Client: The target is an NYN domain-containing protein from the Microgenomates group.

Target sequence: MKPDKDIYRKSTKAAVFIDAANVIYSQRTLKWQIDFKKLIKYFKSNYRLDNVYFYYAFLKDHEKQQGFFKKLRQWGYTIRTKEVKLIRQKDGTFLKKGNLDVELTIDAVKELKSYSTAILMSGDSDFHALISYLHNENKKVIVISSKGHVSFELLKAADKYINFNTLREFVERVV

Starting minibinder sequence: MNLSENAKDLLEILRLVVKRFKGTEQFRPVVEIVMSILKGKYESGELSEEETLYIAEQAKKQLQ

In silico complex, binder last:
């Protein structure tokens, strides 16, 4: 009895965790833009989803992003934001402080019962420990990122890696 | 002890982890994930050794 692979993908419960910084850097390198309305439709057509999280760290001018965040919420994204501050150091340079990796971890663990597959749109090696934990909880982890923006540690840990370019035909923003 | 903004943020997140997960099966695993992230931030220079040891000690106290 061989199950239909497309049916199993649509029946797979997933949660999506999107690191905005990784998406922004990937878009610049690949020279095309994601349409986030198409992106969430793509995930919903391929998985059973309760949660799609979008994590955005900002320096200032977060008011410019409020219209974008409003659209994301309307399309079904849950938005987590955090102001990142520049801390003046003794030598006159600035240290950029903050990211949302612990907040993402808390969300992933809080919603653990709602998914069998975590989709992580990030390449940051700091998520290696989260992937190890999720594997101990019998979850699969899919990493979506791009060349130059994904660590070897994360590629090695993921159950599946998806390059952004393979998604282009489904999720590219057309002007 | 004078804590950087990075250290203060991590301590607040640890407090939230305790509030949400203490008494659950997920508590120790989530604290261990936070400890791994803490170690990474020390290695990157985002936290001093003194701050890192302090936060690690606070987290370990919660596991006892």
């Amino acid at each position: 009895m061989k199950p239909d692979k497309d049916i199993y993908r649509k029946s797979t419960k997933a949660a999506v965790f999107i690191d905005a910084a990784n998406v922004i850097y990937s878009q610049r390198t690949l020279k095309w833009q994601i349409d986030f309305k198409k992106l969430i439709k793509y995930f919903k057509s391929n998985y059973r989803l309760d949660n799609v999280y979008f994590y955005y760290a900002f320096l200032k001018d977060h008011e410019k992003q409020q219209g974008f965040f409003k659209k994301l919420r309307q399309w079904g994204y849950t938005i987590r934001t955090k102001e990142v501050k520049l801390i003046r150091q003794k030598d006159g340079t600035f240290l950029k402080k903050g990211n949302l990796d612990v907040e993402l971890t808390i969300d992933a663990v809080k919603e653990l019962k709602s998914y069998s597959t975590a989709i992580l749109m990030s390449g940051d090696s700091d998520f290696h420990a989260l992937i190890s934990y999720l594997h101990n909880e019998n979850k699969k982890v899919i990493v979506i990122s791009s060349k130059g923006h994904v660590s070897f540690e994360l590629l090695k840990a993921a159950d599946k890696y998806i390059n952004f370019n393979t998604l282009r035909e489904f999720v590219e923003r057309v002007v | 002890m004078n804590l950087s903004e990075n250290a203060k943020d991590l301590l607040e997140i640890l407090r939230l982890v305790v509030k949400r997960f203490k008494g659950t099966e997920q508590f120790r695993p989530v604290v261990e994930i936070v400890m791994s992230i803490l170690k990474g931030k020390y290695e990157s220079g985002e936290l001093s050794e003194e701050e890192t040891l302090y936060i690690a000690e606070q987290a370990k106290k919660q596991l006892q």

Consultant: All the structures and binding outcomes here are computational estimates, and none has been measured.

Client: The first design has Ile33→Leu, in the binder's second helix. How does it fare?

Consultant: It ranks worse than the starting sequence. Ile33 nestles among the target's Thr105, Ala129, Leu130 and Tyr133, whereas the leucine version cannot be placed reliably. The two side chains are equally large and both hydrophobic, so I infer that the branching pattern matters here.

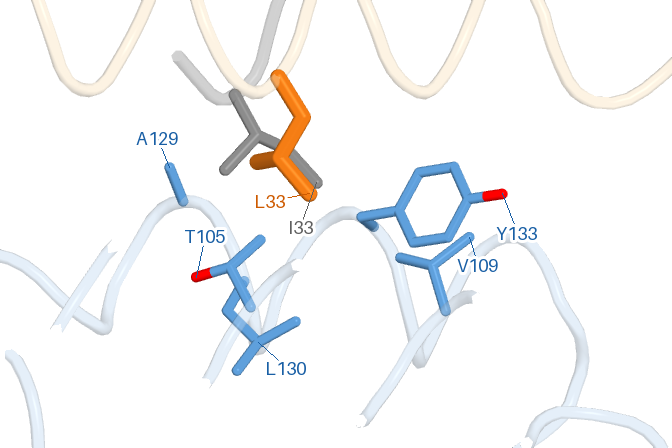
Ile33→Leu, with the old side chain gray, the new one orange, and target residues Thr105, Val109, Ala129, Leu130 and Tyr133 blue. In every panel, a dashed line is a polar contact in that particular model; some don't hold up in repeat predictions, and the text doesn't count them.

Client: What about Phe21→Ile, in the first helix?

Consultant: That is a predicted loss. Phe21 lies against the target's Val109 and Lys110, and with isoleucine the binder's placement becomes uncertain. A shorter, branched side chain may not cover the surface that the flat ring does.

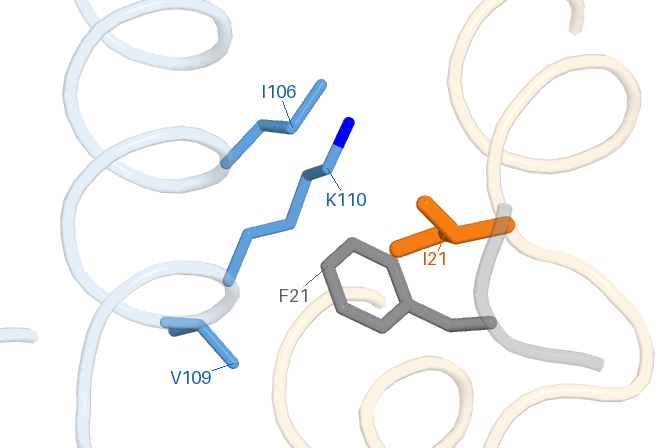
Phe21→Ile beside target residues Ile106, Val109 and Lys110.

Client: And Ser44→Arg, near the end of the second helix?

Consultant: Predicted binding is stronger. Serine has no consistent partner, while arginine forms a salt bridge with the target's Asp126, plausibly because it combines reach with positive charge. Arg44 joins the parent sequence, the best design so far, on which subsequent mutations are made.

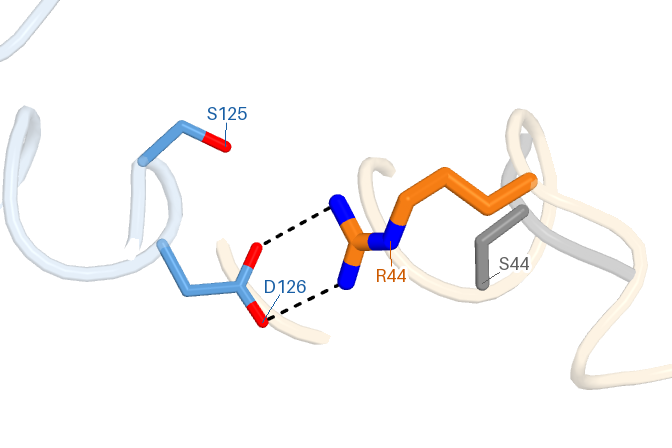
Ser44→Arg beside target residues Ser125 and Asp126.

Client: How does Asn6→Gln together with Arg44→Tyr compare?

Consultant: It ranks far worse. In the parent sequence, Asn6 in the first helix meets a target loop, touching Lys97 and hydrogen-bonding to the backbone of Gly98. Tyrosine lacks the charge for Arg44's salt bridge, but the new complex is too uncertain to interpret, and neither mutation can be blamed alone.

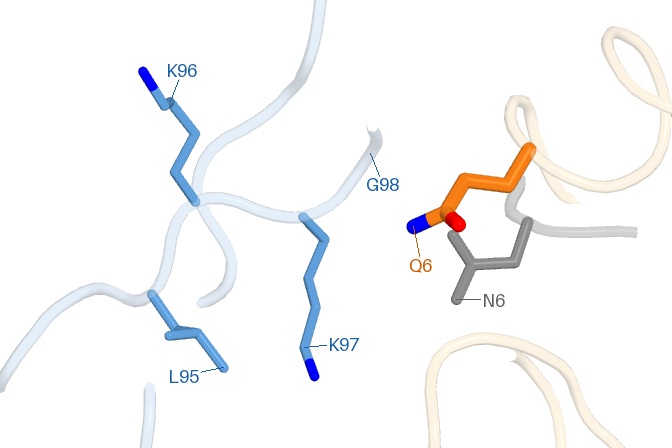
Asn6→Gln with target residues Leu95, Lys96, Lys97 and Gly98.

Client: What does Val34→Phe do in the second helix?

Consultant: It brings a large predicted gain. Valine only grazes the target's Val102, while phenylalanine rests against it, probably burying more hydrophobic surface. Elsewhere, the binder's Asp9 comes into contact with the target's Lys82. The parent sequence now carries Phe34 and Arg44.

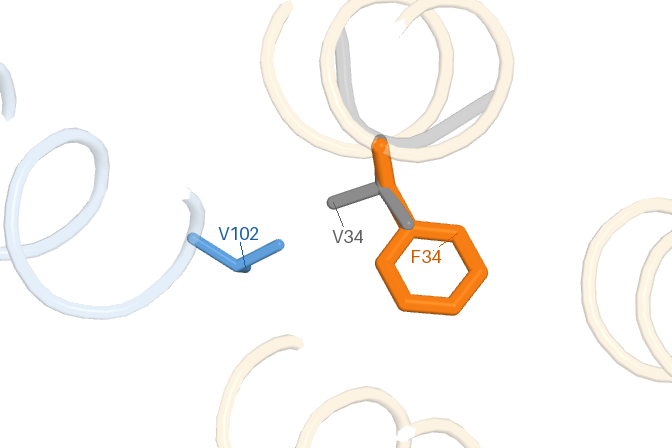
Val34→Phe next to the target's Val102.

Client: And Val30→Ala, one turn earlier?

Consultant: The modelled interaction gets much weaker. Val30 sits against the target's Val109, and the alanine design has no dependable docked position. A lone methyl group is probably too short to maintain that hydrophobic contact.

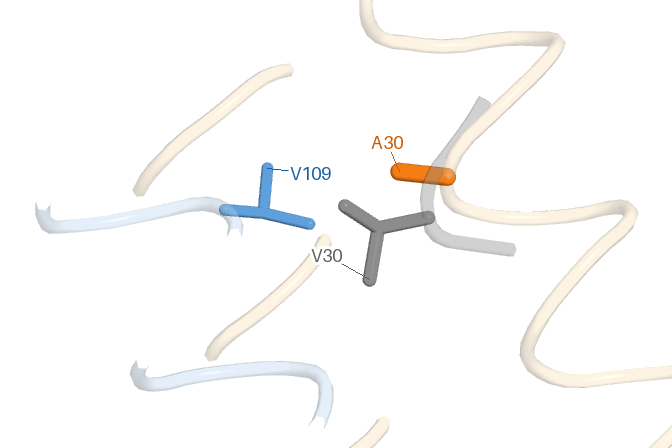
Val30→Ala next to the target's Val109.

Client: What happens with Ser36→Met, on the same helix?

Consultant: This design is predicted to bind far worse. Serine scarcely reaches the target's Ala129, and methionine makes fuller contact with it. That added contact does not explain the loss, and Ser36 stays.

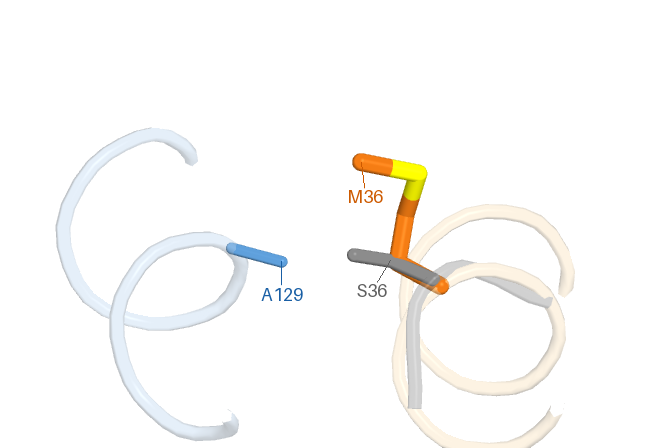
Ser36→Met next to the target's Ala129.

Client: How does Phe21→Leu fare?

Consultant: It is a large predicted loss. In the current parent sequence, Phe21 covers the target's Ile106 and Val109; leucine meets Ile106 and Lys110 instead, and the binder shifts. Its Ile37 and Lys41 gain contacts with the target's Asp126, but its Asp9, Ile13 and Phe34 part from the target's Lys82, Glu103 and Val102, respectively. The ring may help seat the whole binder.

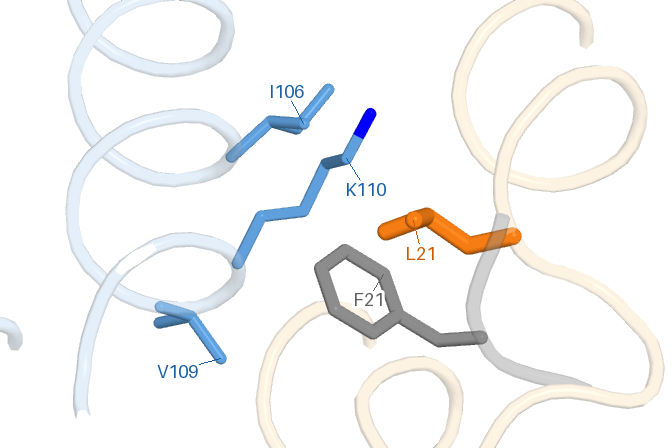
Phe21→Leu with target residues Ile106, Val109 and Lys110.

Client: What about Leu10→Arg plus Arg20→Asp, both in the first helix?

Consultant: The pair ranks better. Leu10 has no regular partner, whereas Arg10 forms a salt bridge with the target's Asp101, despite lying near the target's positive Lys82. Arg20 touches the target's Lys110, another positive residue; Asp20 keeps that contact and adds a salt bridge. The binder's Lys41 also pairs with Asp101, and its Ile37 reaches the target's Asp126. Better charge matching is the likely reason, though the credit cannot be divided. Both mutations enter the parent sequence.

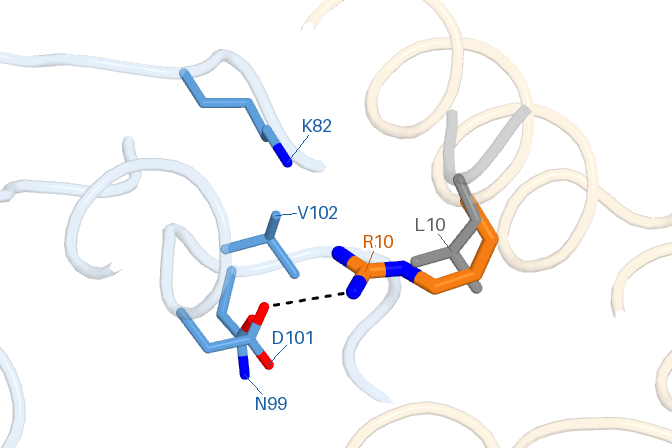
Leu10→Arg among target residues Lys82, Asn99, Asp101 and Val102.

Client: And Phe34→Leu on that sequence?

Consultant: Predicted binding is much weaker. Leucine loses the ring's contact with the target's Val102 and finds no stable substitute. New links from the binder's Arg10 and Lys41 to the target's Asn99 and Asp126 do not compensate. Since valine also falls short, this position seems to need reach as well as hydrophobicity.

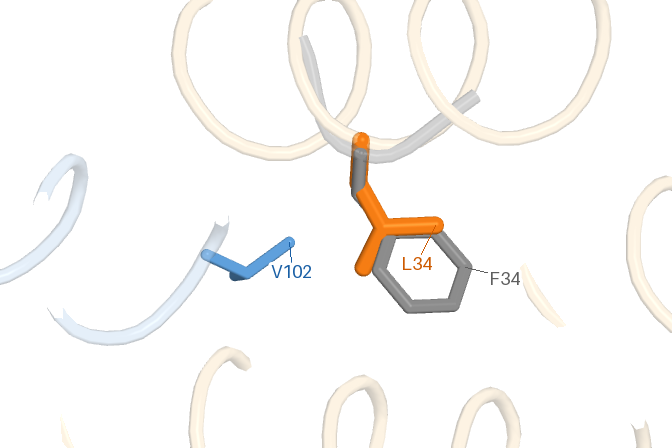
Phe34→Leu beside the target's Val102.

Client: What comes of Asp9→Gln with Val17→Ile, in the first helix?

Consultant: That design ranks far worse. Asp9 has a salt bridge with the target's Lys82, while neutral glutamine merely brushes Lys82, Glu83 and Gly98. Ile17 keeps valine's contact with the target's Ile106 and adds Val102. The missing charge pair is a plausible cause, but the extra bulk at position 17 could also contribute.

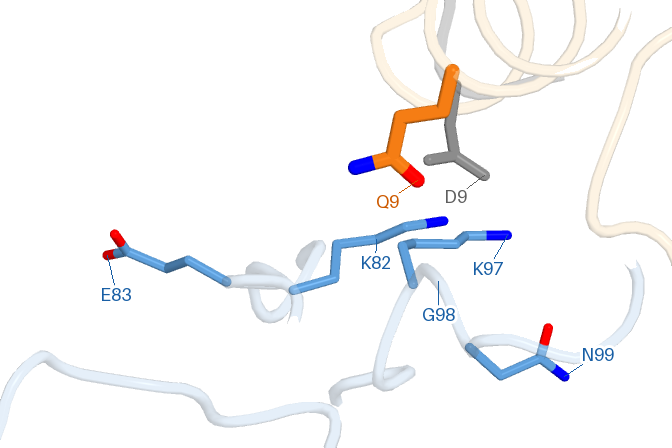
Asp9→Gln with target residues including Lys82, Glu83 and Gly98.

Client: How about Asn6→Met combined with Ser36→Met?

Consultant: Predicted binding is about the same, and neither is kept. Met6 still touches the target's Lys97 but gives up the hydrogen bond to Gly98. Met36 again meets the target's Ala129, and the binder's Lys41 pairs with the target's Asp126. Met6 might offset the earlier cost of Met36, but the parent sequence has also changed since then.

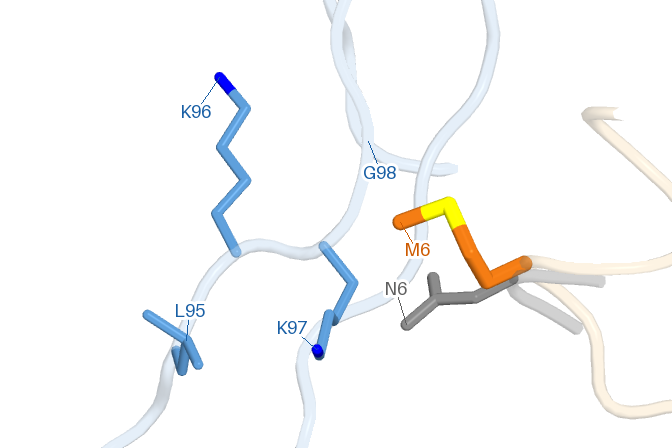
Asn6→Met beside target residues Leu95, Lys96, Lys97 and Gly98.

Client: What does Glu46→Tyr do, in the loop after the second helix?

Consultant: The ranking is essentially unchanged. Glutamate touches the target's Leu95, and tyrosine spans both Leu95 and Lys97. The binder's Lys41 again bridges to the target's Asp126. These additions bring no clear benefit, so Glu46 remains.

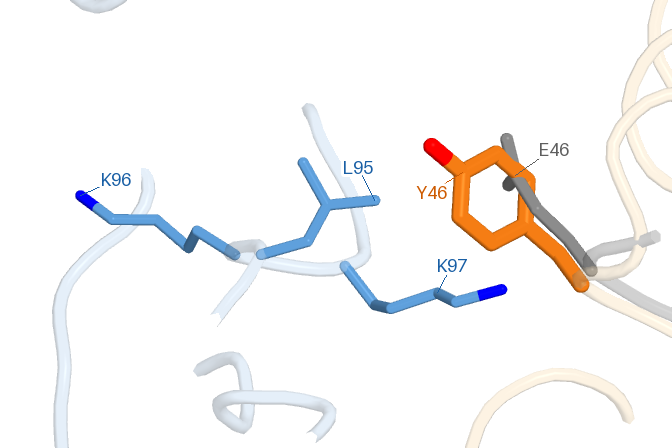
Glu46→Tyr with target residues Leu95, Lys96 and Lys97.

Client: And Phe21→Lys?

Consultant: The modelled interaction gets far weaker. Phe21 now spans the target's Ile106, Val109 and Lys110, whereas lysine only skims Ile106. Some contacts appear elsewhere, but the binder's Asp9 and Ile13 no longer rest on the target's Lys82 and Glu103. A flexible, positive side chain seems poorly suited to a hydrophobic patch bordered by another lysine.

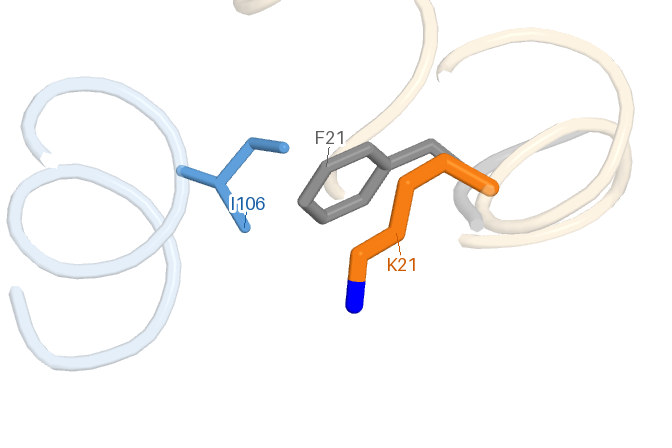
Phe21→Lys near the target's Ile106, with the old binder laid onto the new pose.

Client: How do Asp9→Arg and Arg44→Tyr fare together?

Consultant: They give a large predicted loss. Arg9 still touches the target's Lys82 but cannot form aspartate's salt bridge. Tyr44 loses the bridge to the target's Asp126 and makes only glancing contact with Ser125. Removing charge pairs from both helices probably explains the drop, although their separate costs are unknown.

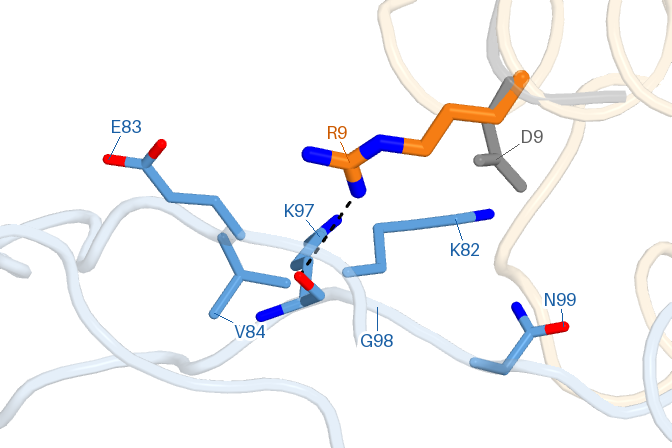
Asp9→Arg among target residues including Lys82, Glu83 and Lys97.

Client: What about Ile13→Tyr with Phe21→Leu, along the first helix?

Consultant: This is predicted to bind much worse. Ile13 lies across the target's Val102 and Glu103, while tyrosine meets Asp101 and Val102. Leu21 again misses the target's Val109, and the binder's Asp9 and Val17 lose their packing against the target's Lys82 and Ile106. Leu21 was already costly alone, so this says little about tyrosine itself.

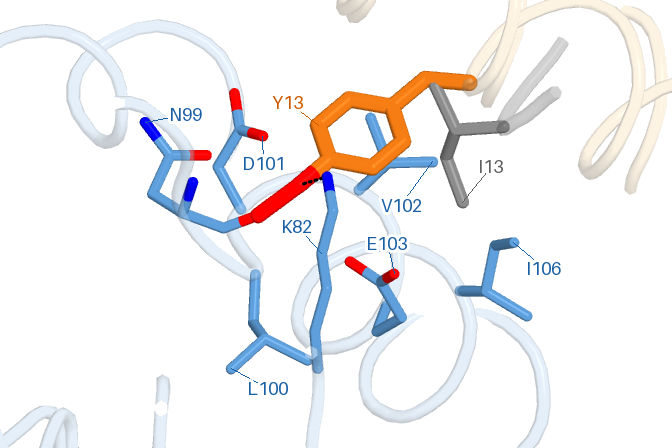
Ile13→Tyr with target residues including Asp101, Val102, Glu103 and Ile106.

Client: And Glu46→Asp, back in the loop?

Consultant: It ranks about level with the parent sequence and is not carried forward. The shorter acid trades contact with the target's Leu95 for a salt bridge to Lys97. Together with the tyrosine result, this suggests a tolerant position.

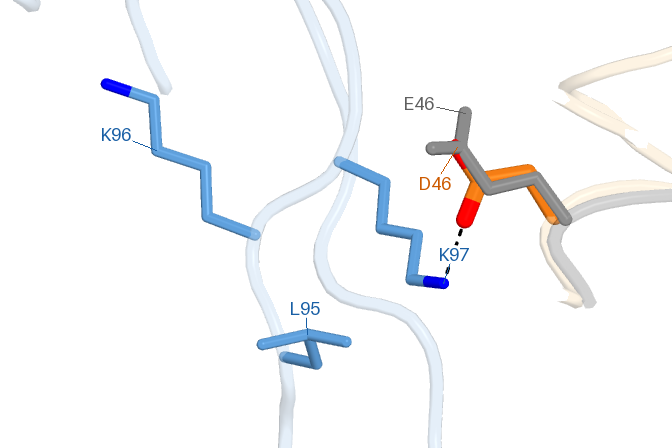
Glu46→Asp beside target residues Leu95, Lys96 and Lys97.

Client: What happens with Asp20→Tyr and Lys41→His, one in each helix?

Consultant: Predicted binding is weaker. Tyr20 lies against the target's Ile106 and Lys110 but lacks aspartate's salt bridge. His41 hydrogen-bonds to the target's Asn99 in place of lysine's bridge to Asp101, and the binder's Arg10 loses its own bridge to Asp101. The new contacts apparently do not repay the lost charge pairs, though neither mutation is isolated.

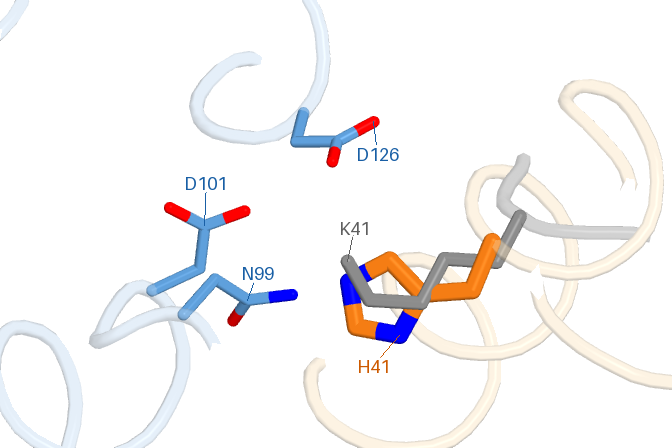
Lys41→His with target residues Asn99, Asp101 and Asp126.

Client: How does Gln26→Tyr do, early in the second helix?

Consultant: It ranks far worse. Glutamine touches the target's Val109, and tyrosine keeps that contact while adding Leu112. The contacts leave this loss unexplained.

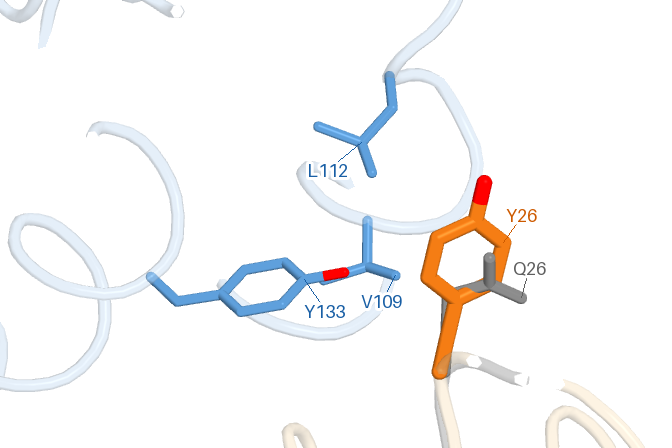
Gln26→Tyr beside target residues Val109, Leu112 and Tyr133.

Client: Which design ranks best overall?

Consultant: The one carrying Leu10→Arg, Arg20→Asp, Val34→Phe and Ser44→Arg. It is predicted to bind far better than the starting sequence, and its interface is modelled with confidence.

Its sequence: MNLSENAKDRLEILRLVVKDFKGTEQFRPVVEIFMSILKGKYERGELSEEETLYIAEQAKKQLQ

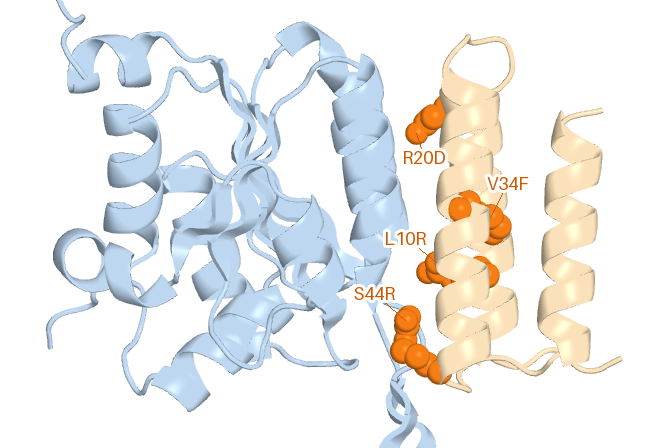
The whole final complex, with the target pale blue, the binder pale orange and the side chains that differ from the start as orange spheres.

Client: So what does this target want from a binder?

Consultant: The predictions favor a closely fitted hydrophobic center against the target's helices. That means phenylalanine at binder position 21, over the target's Ile106, Val109 and Lys110, and another at 34, reaching Val102. They also favor valine at 30, against the target's Val109, and isoleucine at 33, among Thr105, Ala129, Leu130 and Tyr133. The binder's Ile13 and Val17 extend this surface, though neither is varied alone.

Around that center, they favor complementary charges. The clearest case is the binder's Arg44 opposite the target's Asp126. Paired mutations also support binder Asp9 facing target Lys82, Asp20 facing Lys110, and Arg10 and Lys41 facing Asp101. Binder position 46 accepts either acid or tyrosine.

The predictions argue against replacing either phenylalanine with a smaller or charged residue, trimming Val30, changing the branching of Ile33, or removing those salt bridges. They also caution against adding bulk just for contact: as single mutations, the binder's Tyr26 and Met36 each touch more of the target and rank far worse.